Engineer: How does an antibody cover a site that mixes greasy side chains, charges and exposed backbone? The target is a bacterial plasmid stabilization protein.

Target sequence: MSSTWQAWSVIWLPQAAKDMRRLDQKTRERVFDAVGRYAQTGVGDVKMLVGGSNEWRLRVGDWRVRFTVELDPRGMHVLHVLARGKAYER

Starting Fv, numbered sequentially along each chain: VH: EVQLVESGGGLVQPGGSLRLSCAASGFTSKYLYFHWVRQSPGKGLEWVARIRPDGSNPRYADSVKGRFTISADTSKNTAYLQMNSLRAEDTAIYYCSRFSPTYSTGFYYWGQGTLVTVSS VL: DIQMTQSPILLSASVGDRVTITCRASQDVDYRVAWYQQRTNGSPRLLIYSAFMLASGVPSRFSGSRSGTDFTLTISSLQPEDEADYYCQQSYNGRYTFGAGTKVEIK

Predicted structure:
């Protein structure tokens, strides 16, 4: 049976890399592990953002990881790592 | 602590065979692929093969396809590289490395390497 | 296969200098590039992955960047312990190829 989750390669885009560097070490590890777990297993609090933009949000405690997905080759492109309050800033 | 230990290197004549082992210990993730990467003075670093730790989904560089077979034994946390029809250009230090593309797009864990010399 | 053309082959610089090493990919590889350091008699050490991400335990003087198919490793202030060989590597399409390497020497 094929219900098997197909894993994603995780690619951290420039702003997401900057966002991660600003986090304290424990928070950075928590976000890193949550992103990897979702990419590998599909387990995580993930929702697609409205507007058909192929943009998704993974919740990690008080943090929001925004990402897009690509299919050939499979890639999960992390755009931002934002605090909950900053998720409304555009 | 996390450790990768390669073994099985040695001197062999062209056309010969060797079997390399990579024993892993201390890893908590069940999802890190095993990779073999080799290094020679003339060719630098060259990826050779990879396999999932459960023994599925092997993949090979074109230069070794059909001659080398990668396998894994999950009960021993060990990967193997069976090298047949060896050629002089296979002479290199063979490193075992581990990563999963779901956590990194680079080779994060490395062993110390085992030397393979193919010479008449 | 995707080639990674690395330059320079040899770089000689003084402590405190800003050092830049470049790799050009033969086709688009997205951000799927990593950088490694290898000291004499050592195994490779991952410095940068995903073109921009600093690996755990790597000093913040190391950084990566991308412009199209050109990738750059920068050491903002060269230290004596940075004397080593450096390699880029692409992981696009499940095939992994390395650049030929750059030797960094301290004057």
């Amino acid at each position: 049976m094929s219900s098997t989750w197909q894993a994603w390669s995780v690619i951290w885009l420039p702003q997401a890399a900057k966002d991660m560097r600003r986090l304290d070490q424990k928070t950075r590890e928590r976000v890193f592990d949550a992103v990897g777990r979702y990419a590998q297993t599909g387990v995580g609090d993930v929702k697609m953002l409205v507007g058909g933009s192929n943009e998704w949000r993974l919740r990690v405690g008080d943090w929001r990881v925004r990402f897009t997905v690509e299919l050939d080759p499979r890639g999960m492109h992390v755009l931002h790592v934002l605090a909950r309050g900053k998720a409304y800033e555009r | 602590e996390v450790q990768l230990v390669e073994s099985g290197g040695g001197l062999v004549q062209p056309g010969g065979s060797l079997r390399l082992s990579c024993a892993a210990s201390g890893f908590t993730s069940k999802y890190l692929y095993f990779h073999w990467v080799r290094q020679s003075p003339g060719k630098g670093l060259e990826w050779v093969a990879r396999i999932r730790p459960d023994g599925s989904n092997p993949r090979y560089a074109d230069s070794v396809k059909g001659r080398f077979t990668i396998s894994a034994d999950t009960s021993k946390n060990t990967a193997y590289l069976q090298m047949n029809s060896l050629r002089a250009e296979d002479t290199a230090i063979y490193y075992c490395s581990r990563f999963s593309p779901t956590y990194s797009t680079g080779f994060y864990y490395w062993g110390q390497g085992t030397l393979v010399t193919v010479s008449s | 296969d995707i080639q990674m053309t690395q330059s320079p082959i040899l770089l000689s610089a003084s402590v405190g200098d800003r050092v830049t090493i470049t790799c050009r990919a033969s086709q688009d590889v997205d951000y799927r590039v990593a950088w490694y350091q290898q000291r004499t008699n050592g195994s490779p050490r991952l410095l940068i992955y995903s073109a921009f991400m600093l690996a755990s335990g790597v000093p913040s003087r190391f950084s990566g960047s991308r412009s199209g198919t050109d990738f750059t490793l920068t050491i903002s202030s060269l230290q004596p312990e940075d004397e080593a060989d450096y390699y880029c590597q692409q992981s696009y399409n499940g095939r992994y190829t390395f650049g030929a390497g750059t030797k960094v020497e301290i004057k």

Analyst: It has to bury nonpolar surface without stranding polar groups. Every complex here is a model, and every binding outcome a prediction drawn from it.

Engineer: What does the substitution VH S100T do?

Analyst: It scores far below the starting design. This CDR-H3 serine has no steady target contact, yet threonine leaves the pose uncertain. Contacts don't explain that; perhaps the branched side chain disturbs the loop.

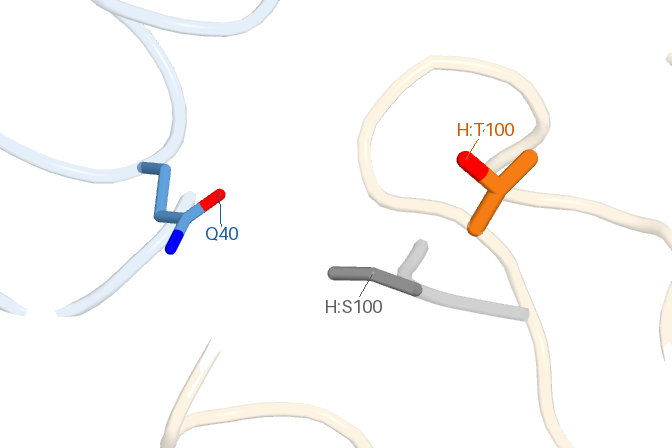
VH S100T near target Q40, with the old side chain gray, the new one orange and target residues blue. Here and below, any dashes link polar atoms that lie close in one sampled model; only those that persist from model to model count as bonds in the text.

Engineer: And VL F52S, in CDR-L2?

Analyst: It scores above the start and becomes the running best. Phenylalanine rests on target P14, while serine only grazes P14, A17 and R21, and VL Y31 loses target I11. Contacts don't account for the gain, though a small polar residue may suit this edge.

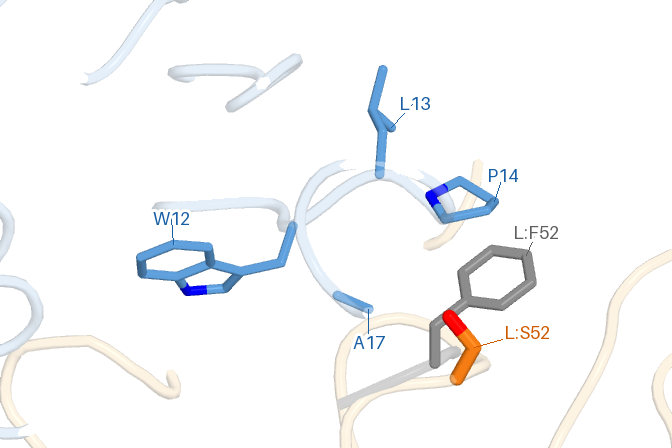
VL F52S with target W12, L13, P14 and A17.

Engineer: What about VH S56D with VL Y92D?

Analyst: The pair is far inferior by the score, and is dropped. VH S56 has no steady contact, VL Y92 covers target P73, and with both aspartates the pose is unreliable. Trading a ring for a charge could hurt, but neither substitution is isolated.

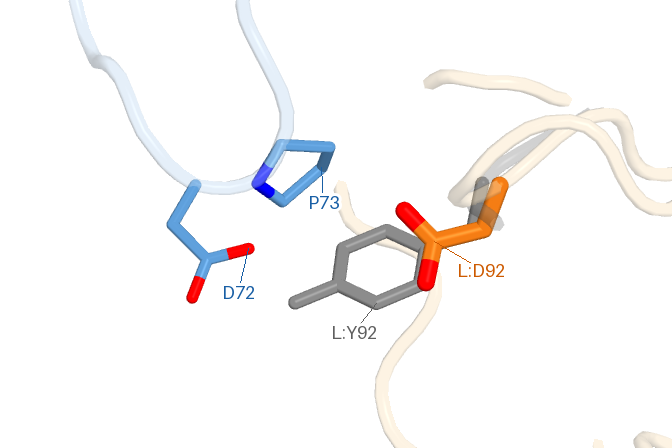
VL Y92D laid onto the earlier design's pose, with target D72 and P73.

Engineer: How does VH L32G fare?

Analyst: It scores about level with the running best, which stays. This CDR-H1 leucine only brushes target Q40, so glycine apparently has little to lose.

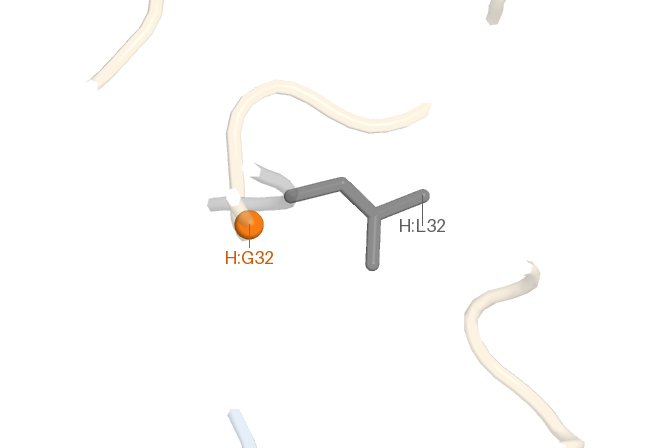
VH L32G, with no target residue close enough to draw.

Engineer: Take VL M53L.

Analyst: That is computed to be strongly unfavorable. The CDR-L2 methionine nestles among target W12, A17, M20 and F32, whereas leucine yields no dependable pose. Both are hydrophobic, so the patch probably needs methionine's flexible, unbranched shape.

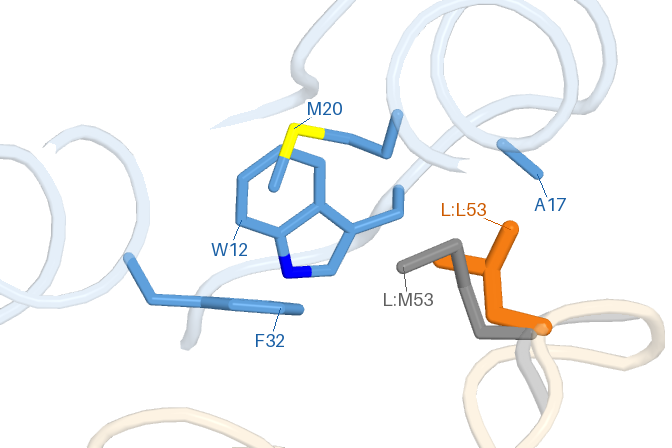
VL M53L laid onto the earlier design's pose, with target W12, A17, M20 and F32.

Engineer: What happens with VL Y49F, in the framework?

Analyst: It is superior by the score and joins VL F52S in the running best. Tyrosine touches target W12; phenylalanine reaches both W12 and F32. Removing the hydroxyl plausibly suits these aromatic neighbors, although VH S104 loses a hydrogen bond to the target V10 backbone.

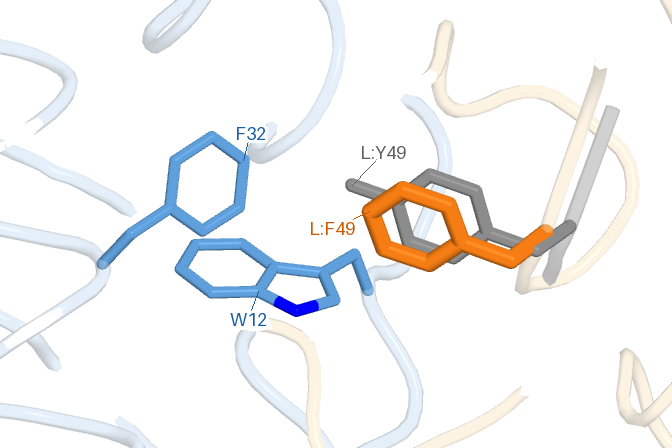
VL Y49F with target W12 and F32.

Engineer: Suppose VL R32M comes with the reversion VL F49Y.

Analyst: Together they score far below the running best. The CDR-L1 arginine lies against target I11 and P73 and hydrogen-bonds to the P73 and R74 backbone. Methionine cannot donate those bonds, and the pose becomes doubtful, but the reversion may share responsibility.

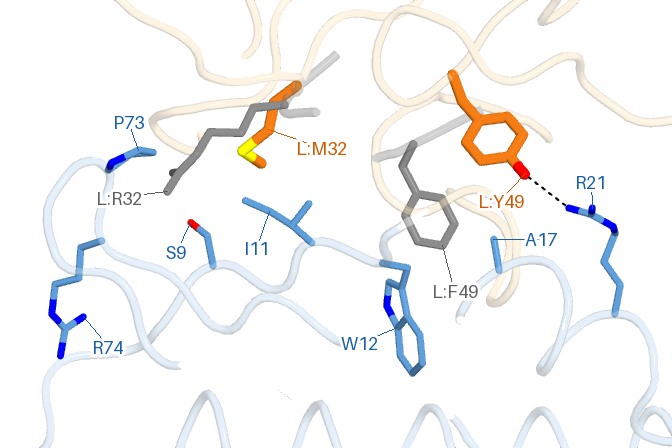
VL R32M and F49Y with target S9, I11, W12, A17, R21, P73 and R74.

Engineer: And VL R32F alone?

Analyst: It is computed to be very unfavorable. The ring meets target S9 and I11 but gives up P73 and the backbone bonds, while VL D30 loses its packing against target H77. Nonpolar bulk seems a poor replacement for arginine's donors.

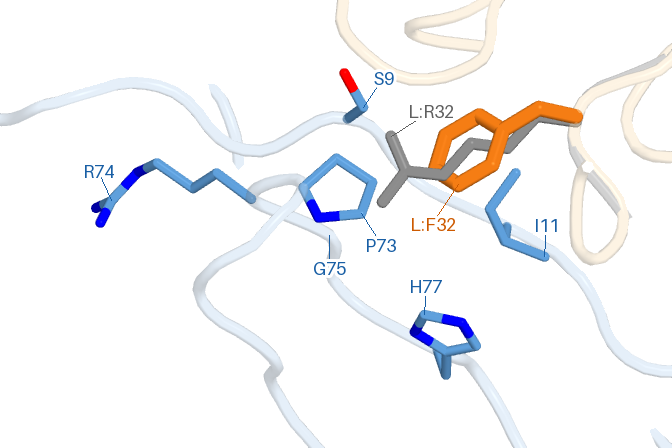
VL R32F with target S9, I11, P73, R74, G75 and H77.

Engineer: What about its neighbor, with VL Y31N?

Analyst: By the score, it is far inferior. Tyrosine spans target I11, L13 and P14, and asparagine gives no trustworthy pose. A short amide likely cannot cover that nonpolar stretch.

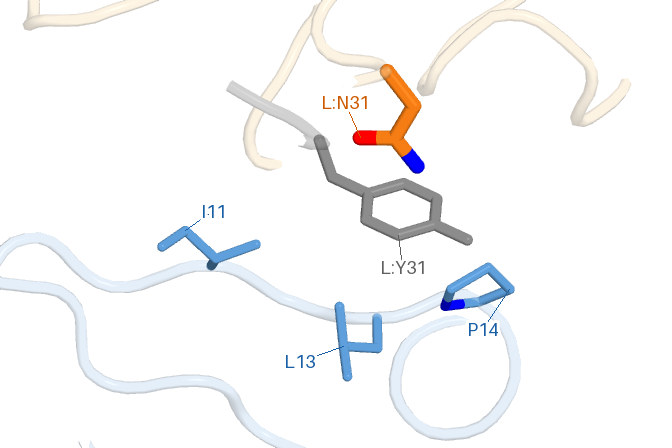
VL Y31N with target I11, L13 and P14.

Engineer: How does VL R32T compare?

Analyst: It scores below the running best. Threonine keeps target I11 but appears too short for the P73 and R74 backbone. VL N93 picks up contact with P73, evidently without making up the loss.

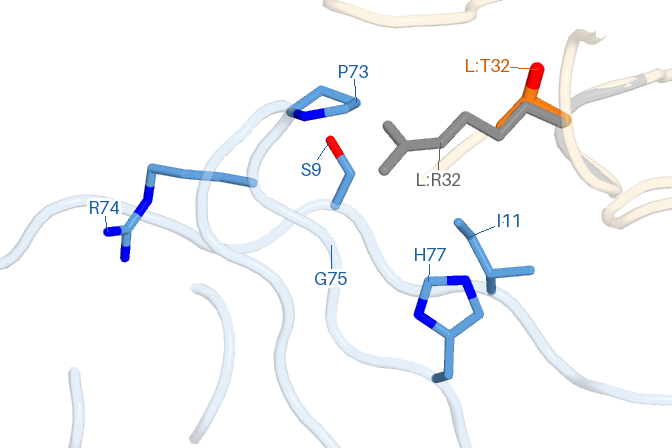
VL R32T with target S9, I11, P73, R74, G75 and H77.

Engineer: This step pairs VL R32P with VL Y92K.

Analyst: The combination is computed to be strongly unfavorable. Both original residues touch target P73, and without them the placement is uncertain. Proline offers no hydrogen-bond donor and lysine no ring, but their effects can't be separated.

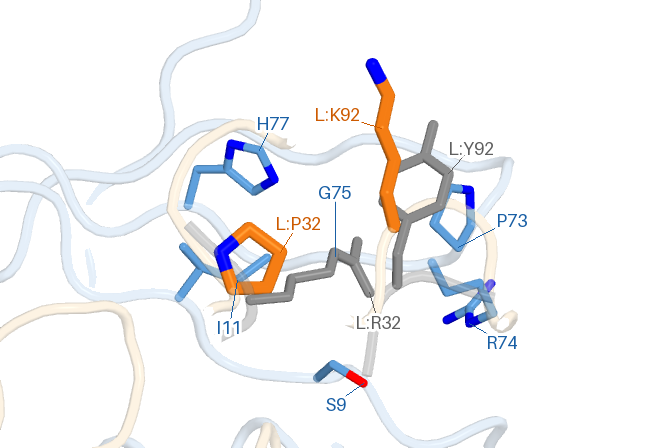
VL R32P and Y92K with target S9, I11, P73, R74, G75 and H77.

Engineer: What do VH Y31L and VH T102R do together?

Analyst: They score above the running best, and both are carried forward. In CDR-H1, tyrosine by now touches target M1, whereas leucine sits against Q40. In CDR-H3, threonine contacts target F32; arginine keeps that and adds packing and salt bridges with E29 and D33. Charge pairing is an attractive explanation, though leucine may contribute.

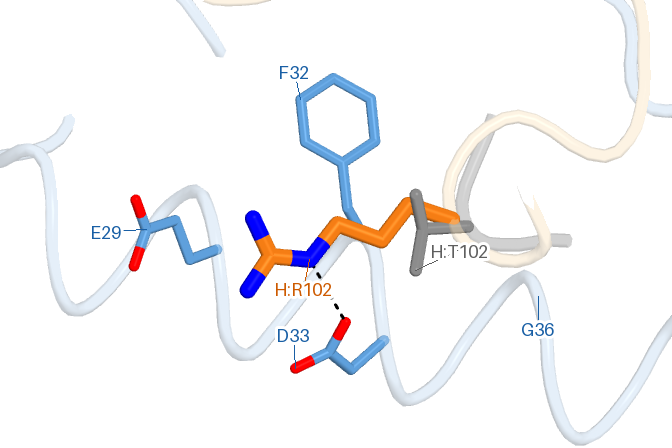
VH T102R with target E29, F32, D33 and G36.

Engineer: And VH S29F plus VH P101D?

Analyst: The score is essentially unchanged, so neither is kept. Phenylalanine swaps serine's hydrogen bond to target Q40 for packing against R37, Q40 and T41. Aspartate loses proline's backbone bond to Q40 and just skims G36. VL S50 gains target I11, while VH R102 loses packing with D33. Gains and losses may cancel.

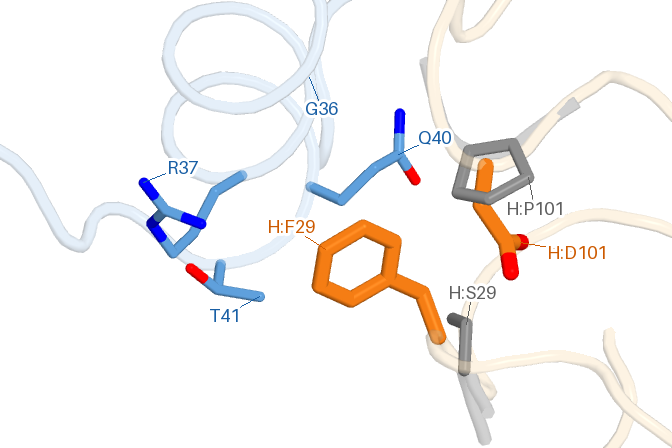
VH S29F and P101D with target G36, R37, Q40 and T41.

Engineer: What does VL R32Q give?

Analyst: It is inferior by the score. Glutamine retains target I11 but loses P73 and the backbone bonds. It can donate hydrogen bonds, so arginine's reach or charge probably matters too.

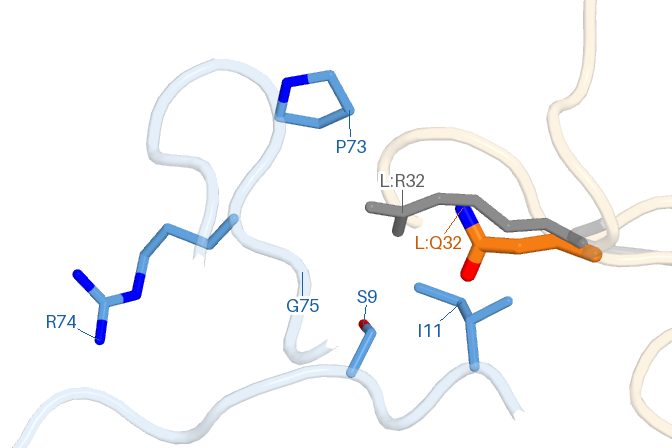
VL R32Q with target S9, I11, P73, R74 and G75.

Engineer: How about VL N93Q, in CDR-L3?

Analyst: It scores far below the running best. Asparagine touches target P73, while glutamine holds no steady contact. The pose moves and VH R102 loses packing with target D33, suggesting that the extra methylene upsets the wider fit.

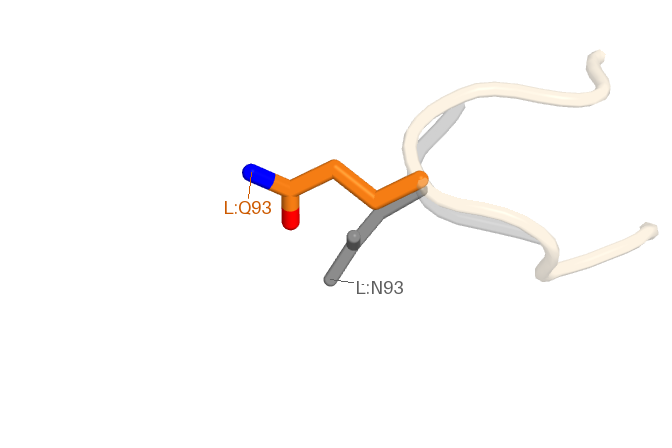
VL N93Q, with the old binder laid onto the new pose and no target residue close enough to draw.

Engineer: And VH P101S?

Analyst: That is computed to be highly unfavorable. The backbone bond to target Q40 disappears, the binder shifts, and VH R102 loses packing with E29. Proline may brace CDR-H3, though the earlier pair containing aspartate here holds level, so it isn't always indispensable.

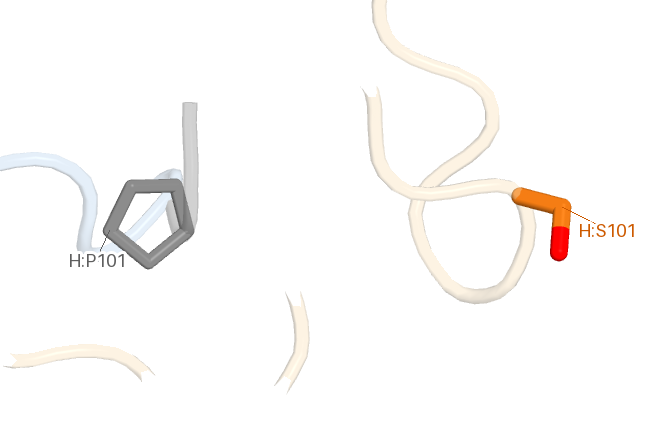
VH P101S, with the old binder laid onto the new pose and no target residue close enough to draw.

Engineer: Which design is best overall?

Analyst: The one with VH Y31L and T102R and VL Y49F and F52S. It scores far above the start, with a confidently modeled interface.

Final sequence: VH: EVQLVESGGGLVQPGGSLRLSCAASGFTSKLLYFHWVRQSPGKGLEWVARIRPDGSNPRYADSVKGRFTISADTSKNTAYLQMNSLRAEDTAIYYCSRFSPRYSTGFYYWGQGTLVTVSS VL: DIQMTQSPILLSASVGDRVTITCRASQDVDYRVAWYQQRTNGSPRLLIFSASMLASGVPSRFSGSRSGTDFTLTISSLQPEDEADYYCQQSYNGRYTFGAGTKVEIK

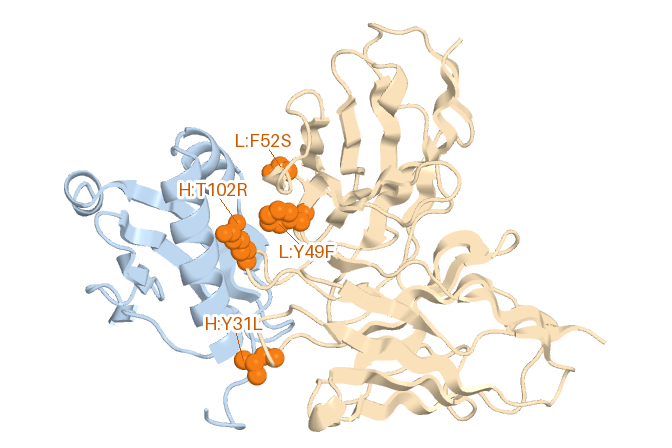
The whole final complex, with the target pale blue, the binder pale orange and side chains that differ from the start as orange spheres.

Engineer: So what does this target want?

Analyst: The predictions favor shape-matched nonpolar cover: VL F49 and M53 against target W12 and F32, and the VL Y31 ring across I11, L13 and P14. At VL 52 they prefer small serine to phenylalanine. They favor arginine at VL 32, bonding to the target P73 and R74 backbone, with VL Y92 and N93 beside P73. VH R102 pairs with target E29 and D33, though its benefit is seen only alongside VH L31, which meets Q40.

They argue against replacing VL R32, putting a short amide at VL 31 or using serine at VH 101. Nor is a conservative swap necessarily safe: VH S100T, VL M53L and VL N93Q each carry a large predicted cost.